Interviewer: The target is a MoaD/ThiS family protein from a Peptococcaceae bacterium: MKIQVYFVCQEVVGDMKDGIYEVAEGSTIRDLFSVCEKENNIFIKDEYRRWLVFLADGKQAQWDTVLHKVNTVHIIRAAVGG

The starting binder is an antibody Fv: VH: QVQLVQSGAEVKKPGASVKVSCRASGYTFTRYFLHWVRQAPGQGLEWMGWSFPGSGSTNYTQKFQGRVTLTTDTSINTAYMELSRLRPDDTAVYYCARLIYSLFGKIEDNPWGQGTLVTVSS VL: QSVLTQPPSASGSPGQSVTISCTGTSNDDGGIDSVSWYQHHPGKAPKLMIYEVSKRLSGVPDRFSGSKSGNTASLTVSGLQAEDEADYYCNSTEYGVNWVFGGGTKLTVL

The two are predicted to dock like this:
Amino acid sequence: MKIQVYFVCQEVVGDMKDGIYEVAEGSTIRDLFSVCEKENNIFIKDEYRRWLVFLADGKQAQWDTVLHKVNTVHIIRAAVGG
Amino acid sequence: QVQLVQSGAEVKKPGASVKVSCRASGYTFTRYFLHWVRQAPGQGLEWMGWSFPGSGSTNYTQKFQGRVTLTTDTSINTAYMELSRLRPDDTAVYYCARLIYSLFGKIEDNPWGQGTLVTVSS
Amino acid sequence: QSVLTQPPSASGSPGQSVTISCTGTSNDDGGIDSVSWYQHHPGKAPKLMIYEVSKRLSGVPDRFSGSKSGNTASLTVSGLQAEDEADYYCNSTEYGVNWVFGGGTKLTVL
């Protein structure tokens, strides 16, 4: 499946590129993010991963959310405290 | 400097709708979540939901689902909160606010709009 | 479902210290470790005082301090002054973006 990814989190992910990423059917957000890391050769430490929020076709998603008929994912910098 | 400037106070009758605006400046409007919070007289702060201008996405608390609509106009850096089928207990001050981000730099002040009083009375 | 519980009121005389608690159950990564504290004077917007449990914003007096122990965050206001009379809210995030407010604590300076 092909997914358009937008990065709104350059403070966390640096120069990862917006674009179309390909993942297997039944992949999770975590699997998609791993593909993003490999294709950009940028690997994010676990302690910084908690600063990411995911929108899958505009709906809030989590690391373990399975991507089903999803066309677009936004990866956004999370806030710290309210 | 980040600023959030809200529209003026409104008086409404029960059953009407209200639309409060929040104009943002001093930051990239499309990159950050914007929150809406209200406080009724004698009550605590009540979170209503967020919008993300970069995608047009929204999330509402269950209490407001079906009555609140959050929209954004990125051409004028303005967010809107519309509340329909108003009841007297919707009388409150309504705020827009931006989240803070601390990991990668000094925290700026947490900007809140100045508040918009909405009064709902017959 | 995250809930933040605060006492409804607190009081002290000028010069005393008061501690306001915020006890949470967290269903996400943001729990008590991401707690912020807001001061709210009637007629004004809420003012962020403390973030990430214990970090003061620039311009916040050091008589305001935050801490945590177990599942409880605390705001301590030392050297109480009349201007500290306000409502105080703890706040955290759920799933990195959804706000959770405590019920608020009305601080009275006697």

Where do they meet?

Designer: Numbering is sequential along each chain, and residues without a VH or VL label are the target's. VH F33, VH W50 and VH F52 cover a hydrophobic strand surface formed by V8, V53, L55 and I76. CDR-H3 reaches helical E11, V12 and Y48 and, together with VL, holds the tail from A78 to G82. All structures and binding changes here are predictions, not measurements.

Interviewer: How does binding fare in the first trial, with VH Y101E, VH G105D and VL Y95N?

Designer: Predicted binding is greatly impaired, so the starting design remains the baseline. The mutations remove aromatic rings that lay against R77, A78 and A79 (VH Y101) and Q62 (VL Y95), while adding negative charge to CDR-H3. No reliable pose emerges, so the cause is unclear.

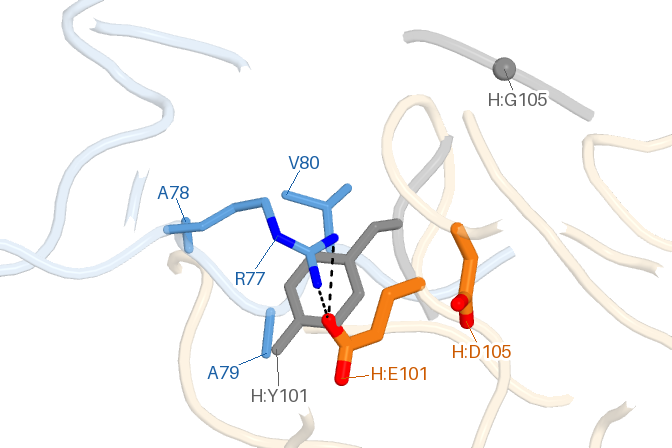
VH Y101E and VH G105D near target R77 to V80, with old side chains gray, new ones orange and target residues blue. Dashes in these pictures mark polar contacts in a single prediction; a bond that most other predictions lack is treated as absent in the text.

Interviewer: Is VH I100L with VH L103P a gain-of-binding variant?

Designer: Yes, it is predicted to gain binding and becomes the baseline. VH L100 only grazes the tail, as isoleucine did, and VH P103 keeps the contact with W51. Hydrogen bonds appear from VH N59 to Q60 and from VL Y38 to the G81 backbone. Proline may stiffen CDR-H3 usefully, but either mutation could be responsible.

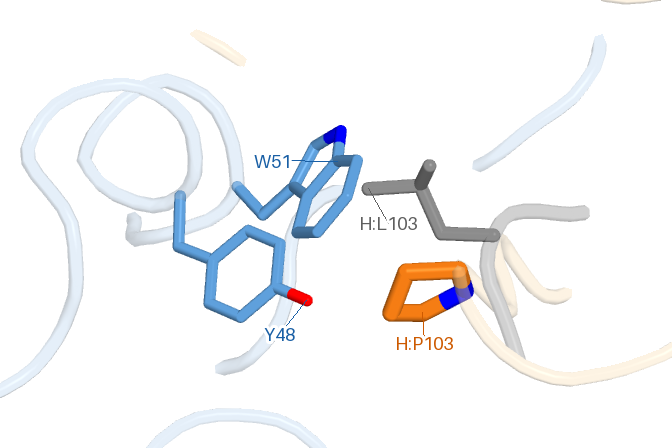
VH L103P beside target Y48 and W51.

Interviewer: Do VH F33D, VH F52Y and VH Y101A together gain or lose affinity?

Designer: They lose a great deal of predicted affinity, and the binder cannot be placed with confidence. In the baseline, VH F33 covers V53 and I76, VH F52 covers V8, L55 and I76, and VH Y101 now rests on W51. Burying aspartate against hydrophobic strands is plausibly costly, though the added hydroxyl or the alanine may also matter.

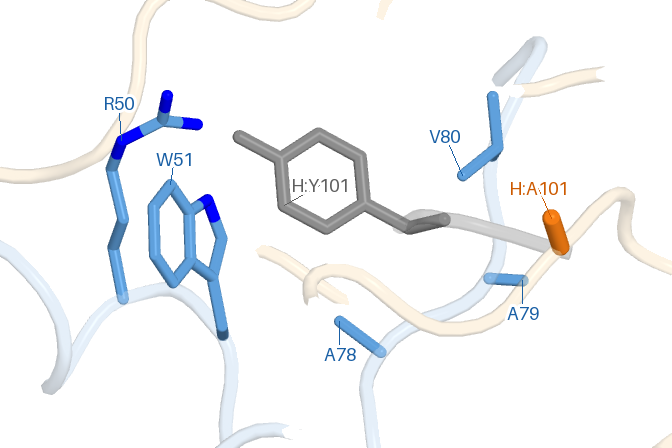
VH Y101A, with the variant laid onto the earlier pose, near target W51 and A78 to V80.

Interviewer: Is VL Y95L a help, a hindrance or neither?

Designer: Neither, by prediction, so the baseline stays. Leucine in this CDR-L3 position keeps the contact with Q62, adds one with Q60 and hydrogen-bonds to Q60 through its backbone. The aromatic ring seems dispensable.

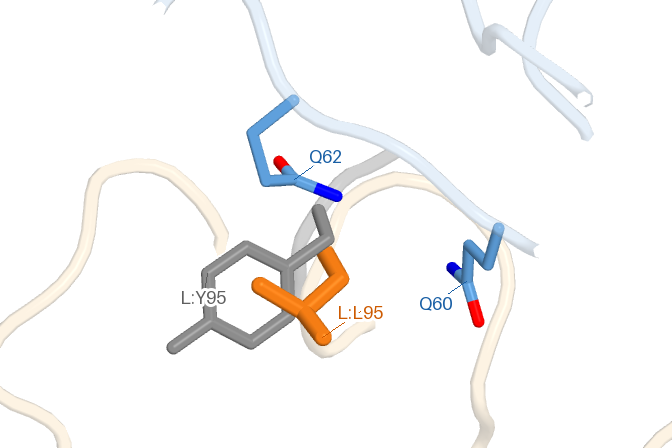
VL Y95L beside target Q60 and Q62.

Interviewer: Does VL Y51K with VL G96E enhance affinity?

Designer: No, computed affinity is sharply diminished. Framework VL Y51 leans on V80, whereas lysine finds no stable partner. Glutamate at VL 96 touches A78 but loses glycine's backbone hydrogen bond to A79, and the recently gained bonds to Q60 and G81 disappear. Charged side chains probably suit this nonpolar stretch poorly.

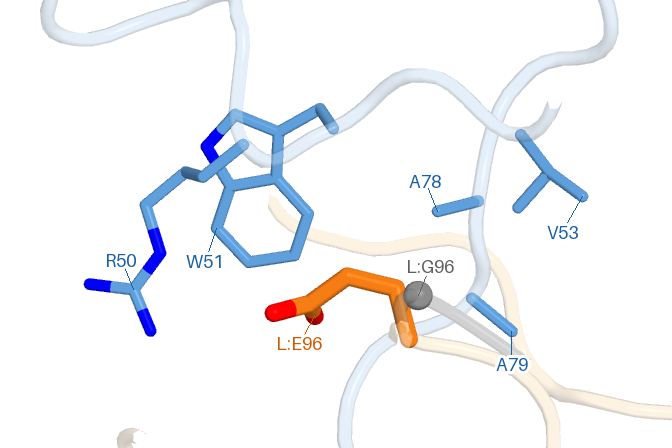
VL G96E near target W51, V53, A78 and A79.

Interviewer: Do VH Y32W and VH S57L give the target a stronger partner?

Designer: No, a much weaker one is predicted, and the pose shifts. VH 32 goes from skimming R77 to lying against V8. VH 57 trades its hydrogen bond to the G58 backbone for contacts with D57 and T72, while VH R31 leaves V8 and Q10 for D18. Extra bulk at either position may push the binder out of place.

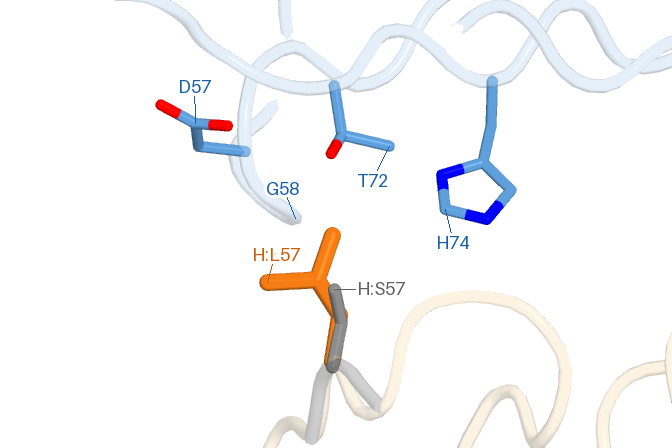
VH S57L, with the old binder laid onto the new pose, near target D57, G58, T72 and H74.

Interviewer: What does VH Y101H do to binding?

Designer: Predicted binding is essentially unchanged, and tyrosine stays. Histidine exchanges the W51 contact for packing and a hydrogen bond with R77, while VL loses some hold on G81 and G82. The gains and losses may cancel.

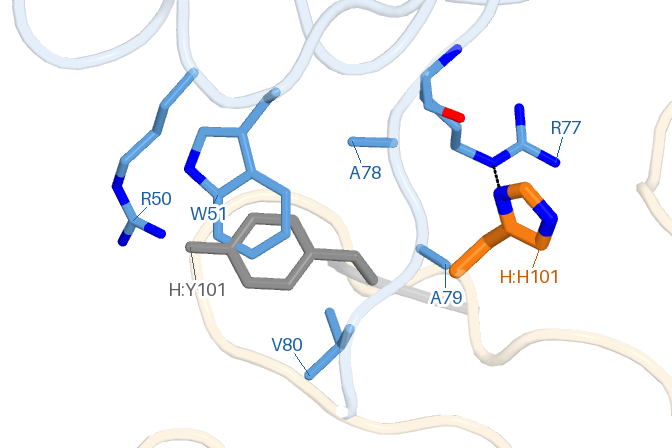
VH Y101H near target W51 and R77.

Interviewer: Does VH L100P with VH Y101F count as a gain?

Designer: No, the modelled effect is neutral, and neither is kept. Proline brushes V80 as leucine did. Phenylalanine retains W51 and also reaches E11, R77 and A78, but VL Y38 loses its bond to G81. Broader contact brings no evident advantage here.

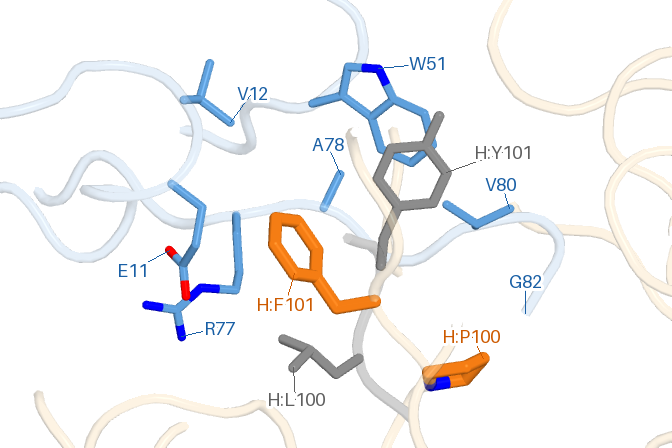
VH Y101F and VH L100P near target E11, W51, R77, A78 and V80.

Interviewer: Is affinity gained or lost with VH Y32H, VH L99P and VH Y101E?

Designer: Predicted affinity is gained, making this the baseline. VH H32 hydrogen-bonds to R77, which tyrosine hardly reached, and VH P99 settles on A79, where leucine made only glancing contact. Neighbouring VH L100 now presses on V80 and bonds backbone to backbone with G81. This closer fit may outweigh VH E101 leaving W51 and approaching the like-charged E11. The glutamate from the first trial is evidently acceptable in this setting.

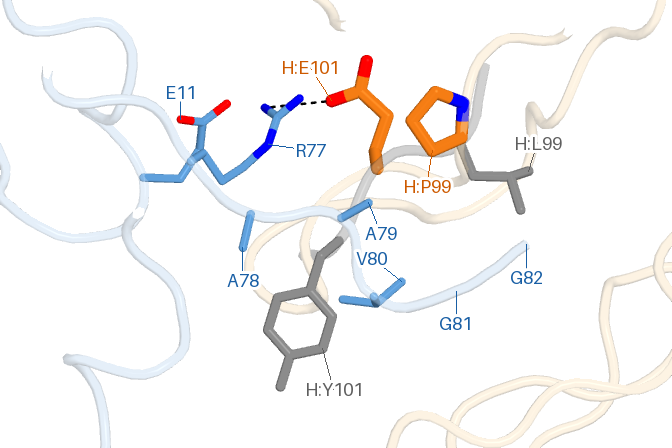
VH Y101E and VH L99P near target E11 and R77 to G82.

Interviewer: What is your verdict on VH I107F with VL E52P?

Designer: Neither help nor hindrance is predicted, so the baseline holds. VH 107, previously without a stable contact, just reaches E11, and proline gives up the contact VL E52 had with V80. CDR-H3 loosens on V80 and G81, perhaps offset by new packing elsewhere on R77, A79 and G81.

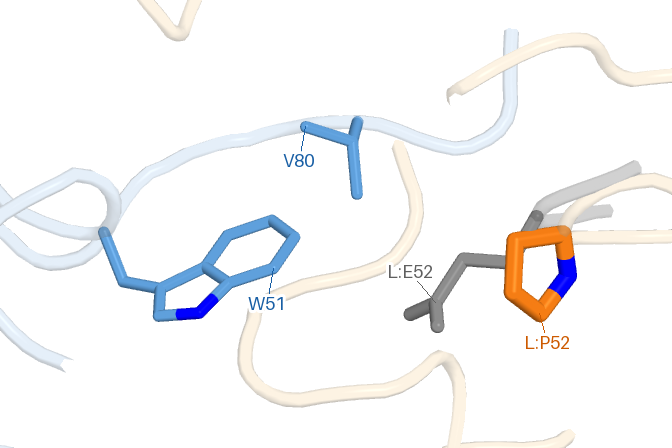
VL E52P near target W51 and V80.

Interviewer: Is affinity enhanced by VH L100V and VL Y51L?

Designer: No, computed affinity is comparable, and the pair is dropped. Valine loses the packing on V80 and G81 but preserves the backbone hydrogen bonds, while VL L51 lies against both residues. A nonpolar side chain at VL 51 seems sufficient without a ring.

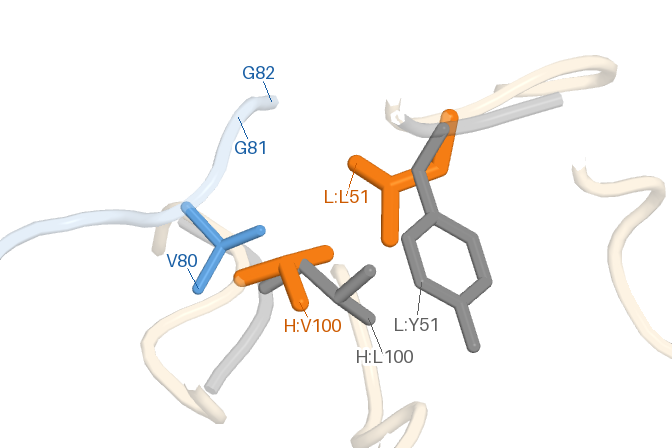
VH L100V and VL Y51L beside target V80, G81 and G82.

Interviewer: Do VH S55K, VH L100F and VL N98H make a stronger partner?

Designer: No, a far weaker one is expected, with no trustworthy pose. In the baseline, VH S55 sits against H74, VH L100 lines the tail and VL N98 lightly touches Q60. Lysine or phenylalanine could crowd its site, but that is conjecture.

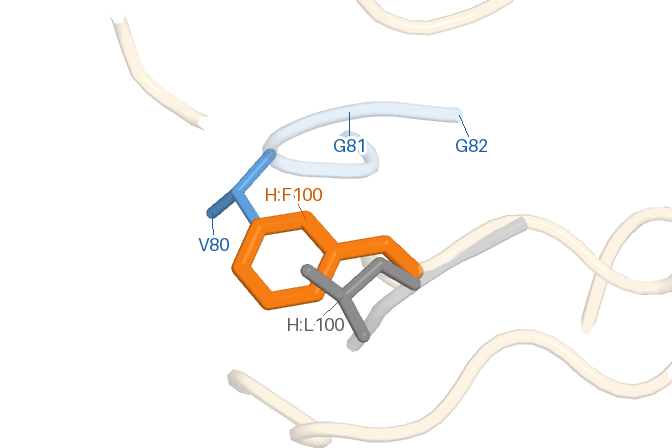
VH L100F, with the variant laid onto the earlier pose, beside target V80 to G82.

Interviewer: Characterise the trial of VH L100P, VL I32Y and VL V97I.

Designer: Predicted binding is impaired. Proline, which has no amide hydrogen, keeps the backbone bond to V80 but loses the one to G81, and its packing moves to G82. VL 32 loses a faint contact with R50, while VL I97 touches Q60 as well as V53. Proline's earlier neutral showing came before VH 100 had the G81 bond to lose, which may explain the difference.

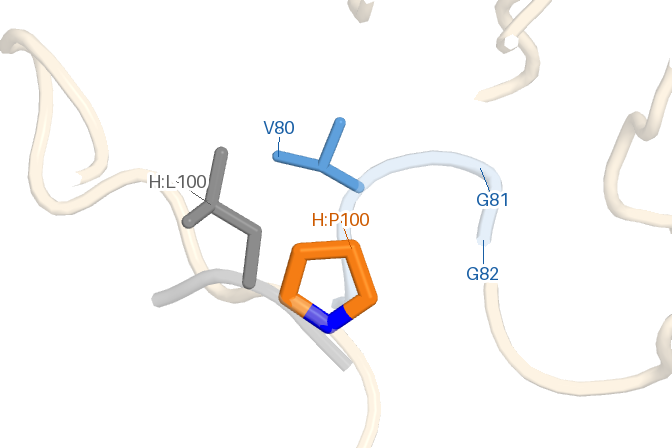
VH L100P beside target V80 to G82.

Interviewer: Should VL T93V be considered a gain?

Designer: No, it is predicted to be neutral and is not kept. Threonine has no lasting contact, and the similarly sized valine only grazes G82, so the interface hardly changes.

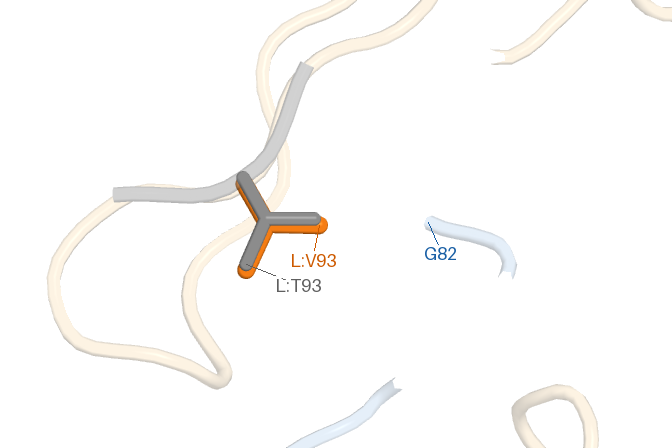
VL T93V near target G82.

Interviewer: Do VH F52L, VH S57N and VH L100I raise or lower affinity?

Designer: They lower modelled affinity greatly. VH L52 keeps I76 but no longer spans V8 and L55. Asparagine swaps the G58 hydrogen bond for one to H74 and touches L55. Isoleucine loses the backbone bonds to V80 and G81, although valine, also beta-branched, kept them. Loosening both strands and tail probably accounts for the drop.

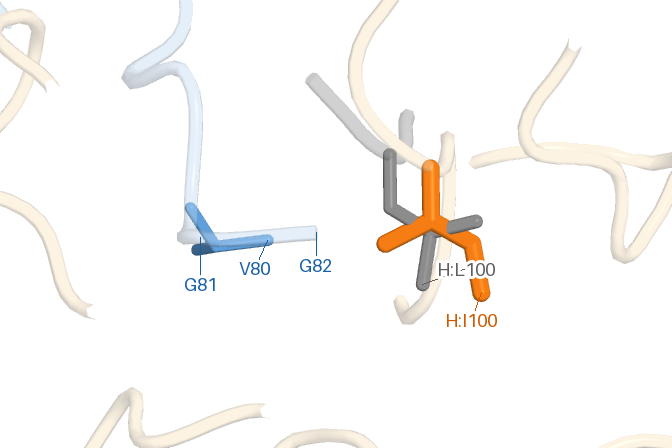
VH L100I beside target V80 to G82.

Interviewer: Does VH S57G help, hinder or do neither?

Designer: It is predicted to help and joins the baseline. Glycine gives up serine's hydrogen bond and scarcely meets G58, yet VH E101 gains packing on R77 and the VL Y95 backbone bonds to Q60. The local contacts don't explain the gain; removing the side chain may let the binder seat better.

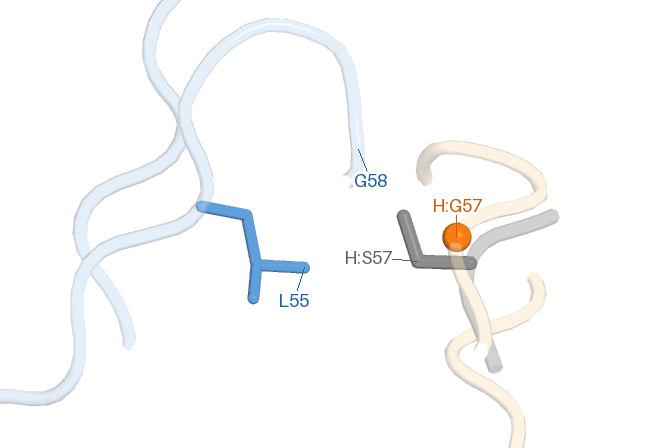
VH S57G near target L55 and G58.

Interviewer: Does VH W50L with VH G54S show enhanced affinity?

Designer: No, predicted affinity is much diminished. Tryptophan covers L55 and Q60, while leucine holds neither. VH 54 moves from the edge of H74 toward Y6, V8 and D18 as the pose shifts, and VH P99 leaves A79. Losing the broad indole ring is a likely cause, though serine may contribute.

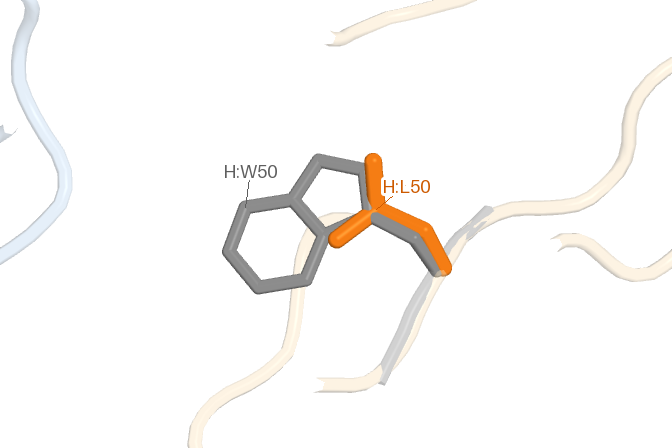
VH W50L, with the old binder laid onto the new pose and no target residue close enough to draw.

Interviewer: Would VH P99N, VH E101N and VH G105D give a stronger partner?

Designer: No, a weaker one is predicted. VH N99 still meets A79, but VH N101 replaces the salt bridge to R77 with a hydrogen bond. Aspartate puts negative charge near E11, where glycine had no stable contact, and VH L100 loses its bond to G81. Poorer charge matching and a looser tail may both count.

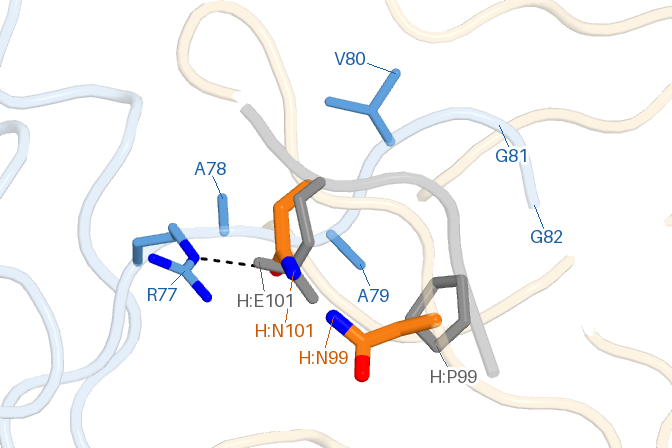
VH E101N and VH P99N beside target R77 to G82.

Interviewer: Which design is best overall?

Designer: The one carrying Y32H, S57G, L99P, I100L, Y101E and L103P, all in VH. It has a confidently modelled interface and is predicted to bind far better than the start: VH: QVQLVQSGAEVKKPGASVKVSCRASGYTFTRHFLHWVRQAPGQGLEWMGWSFPGSGGTNYTQKFQGRVTLTTDTSINTAYMELSRLRPDDTAVYYCARPLESPFGKIEDNPWGQGTLVTVSS VL: QSVLTQPPSASGSPGQSVTISCTGTSNDDGGIDSVSWYQHHPGKAPKLMIYEVSKRLSGVPDRFSGSKSGNTASLTVSGLQAEDEADYYCNSTEYGVNWVFGGGTKLTVL

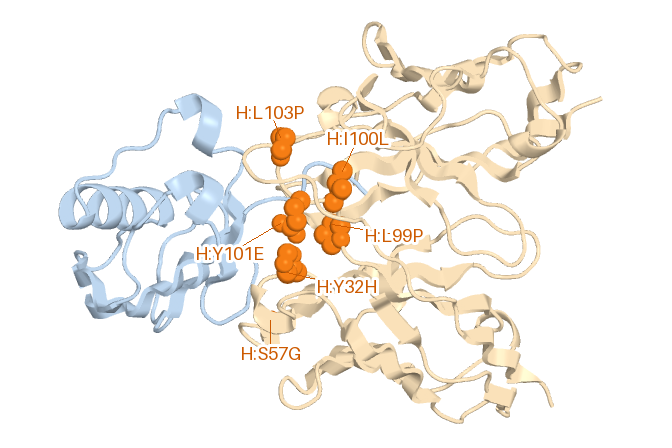
The final complex, with the target pale blue, the binder pale orange and side chains that differ from the start as orange spheres.

Interviewer: What does this target want from a binder?

Designer: The predictions favor aromatic side chains at VH 33, 50 and 52 over the hydrophobic strands, with glycine at VH 57, the only mutation shown to help alone. Along the tail, they favor backbone hydrogen bonds from VH 100, as leucine or valine, and from VL G96. Prolines at VH 99 and 103 and a nonpolar VL 51 cover A79 and V80, while VL S36, VL Y38 and VL W99 hydrogen-bond to G82. Target R77 pairs with acidic VH E101 and VH E108.

They disfavor charge at VH 33, VL 51 or VL 96, aspartate at VH 105 near E11, larger residues at VH 57, and leucine replacing the rings at VH 50 or 52. Those warnings come from combined mutations, so each remains an inference.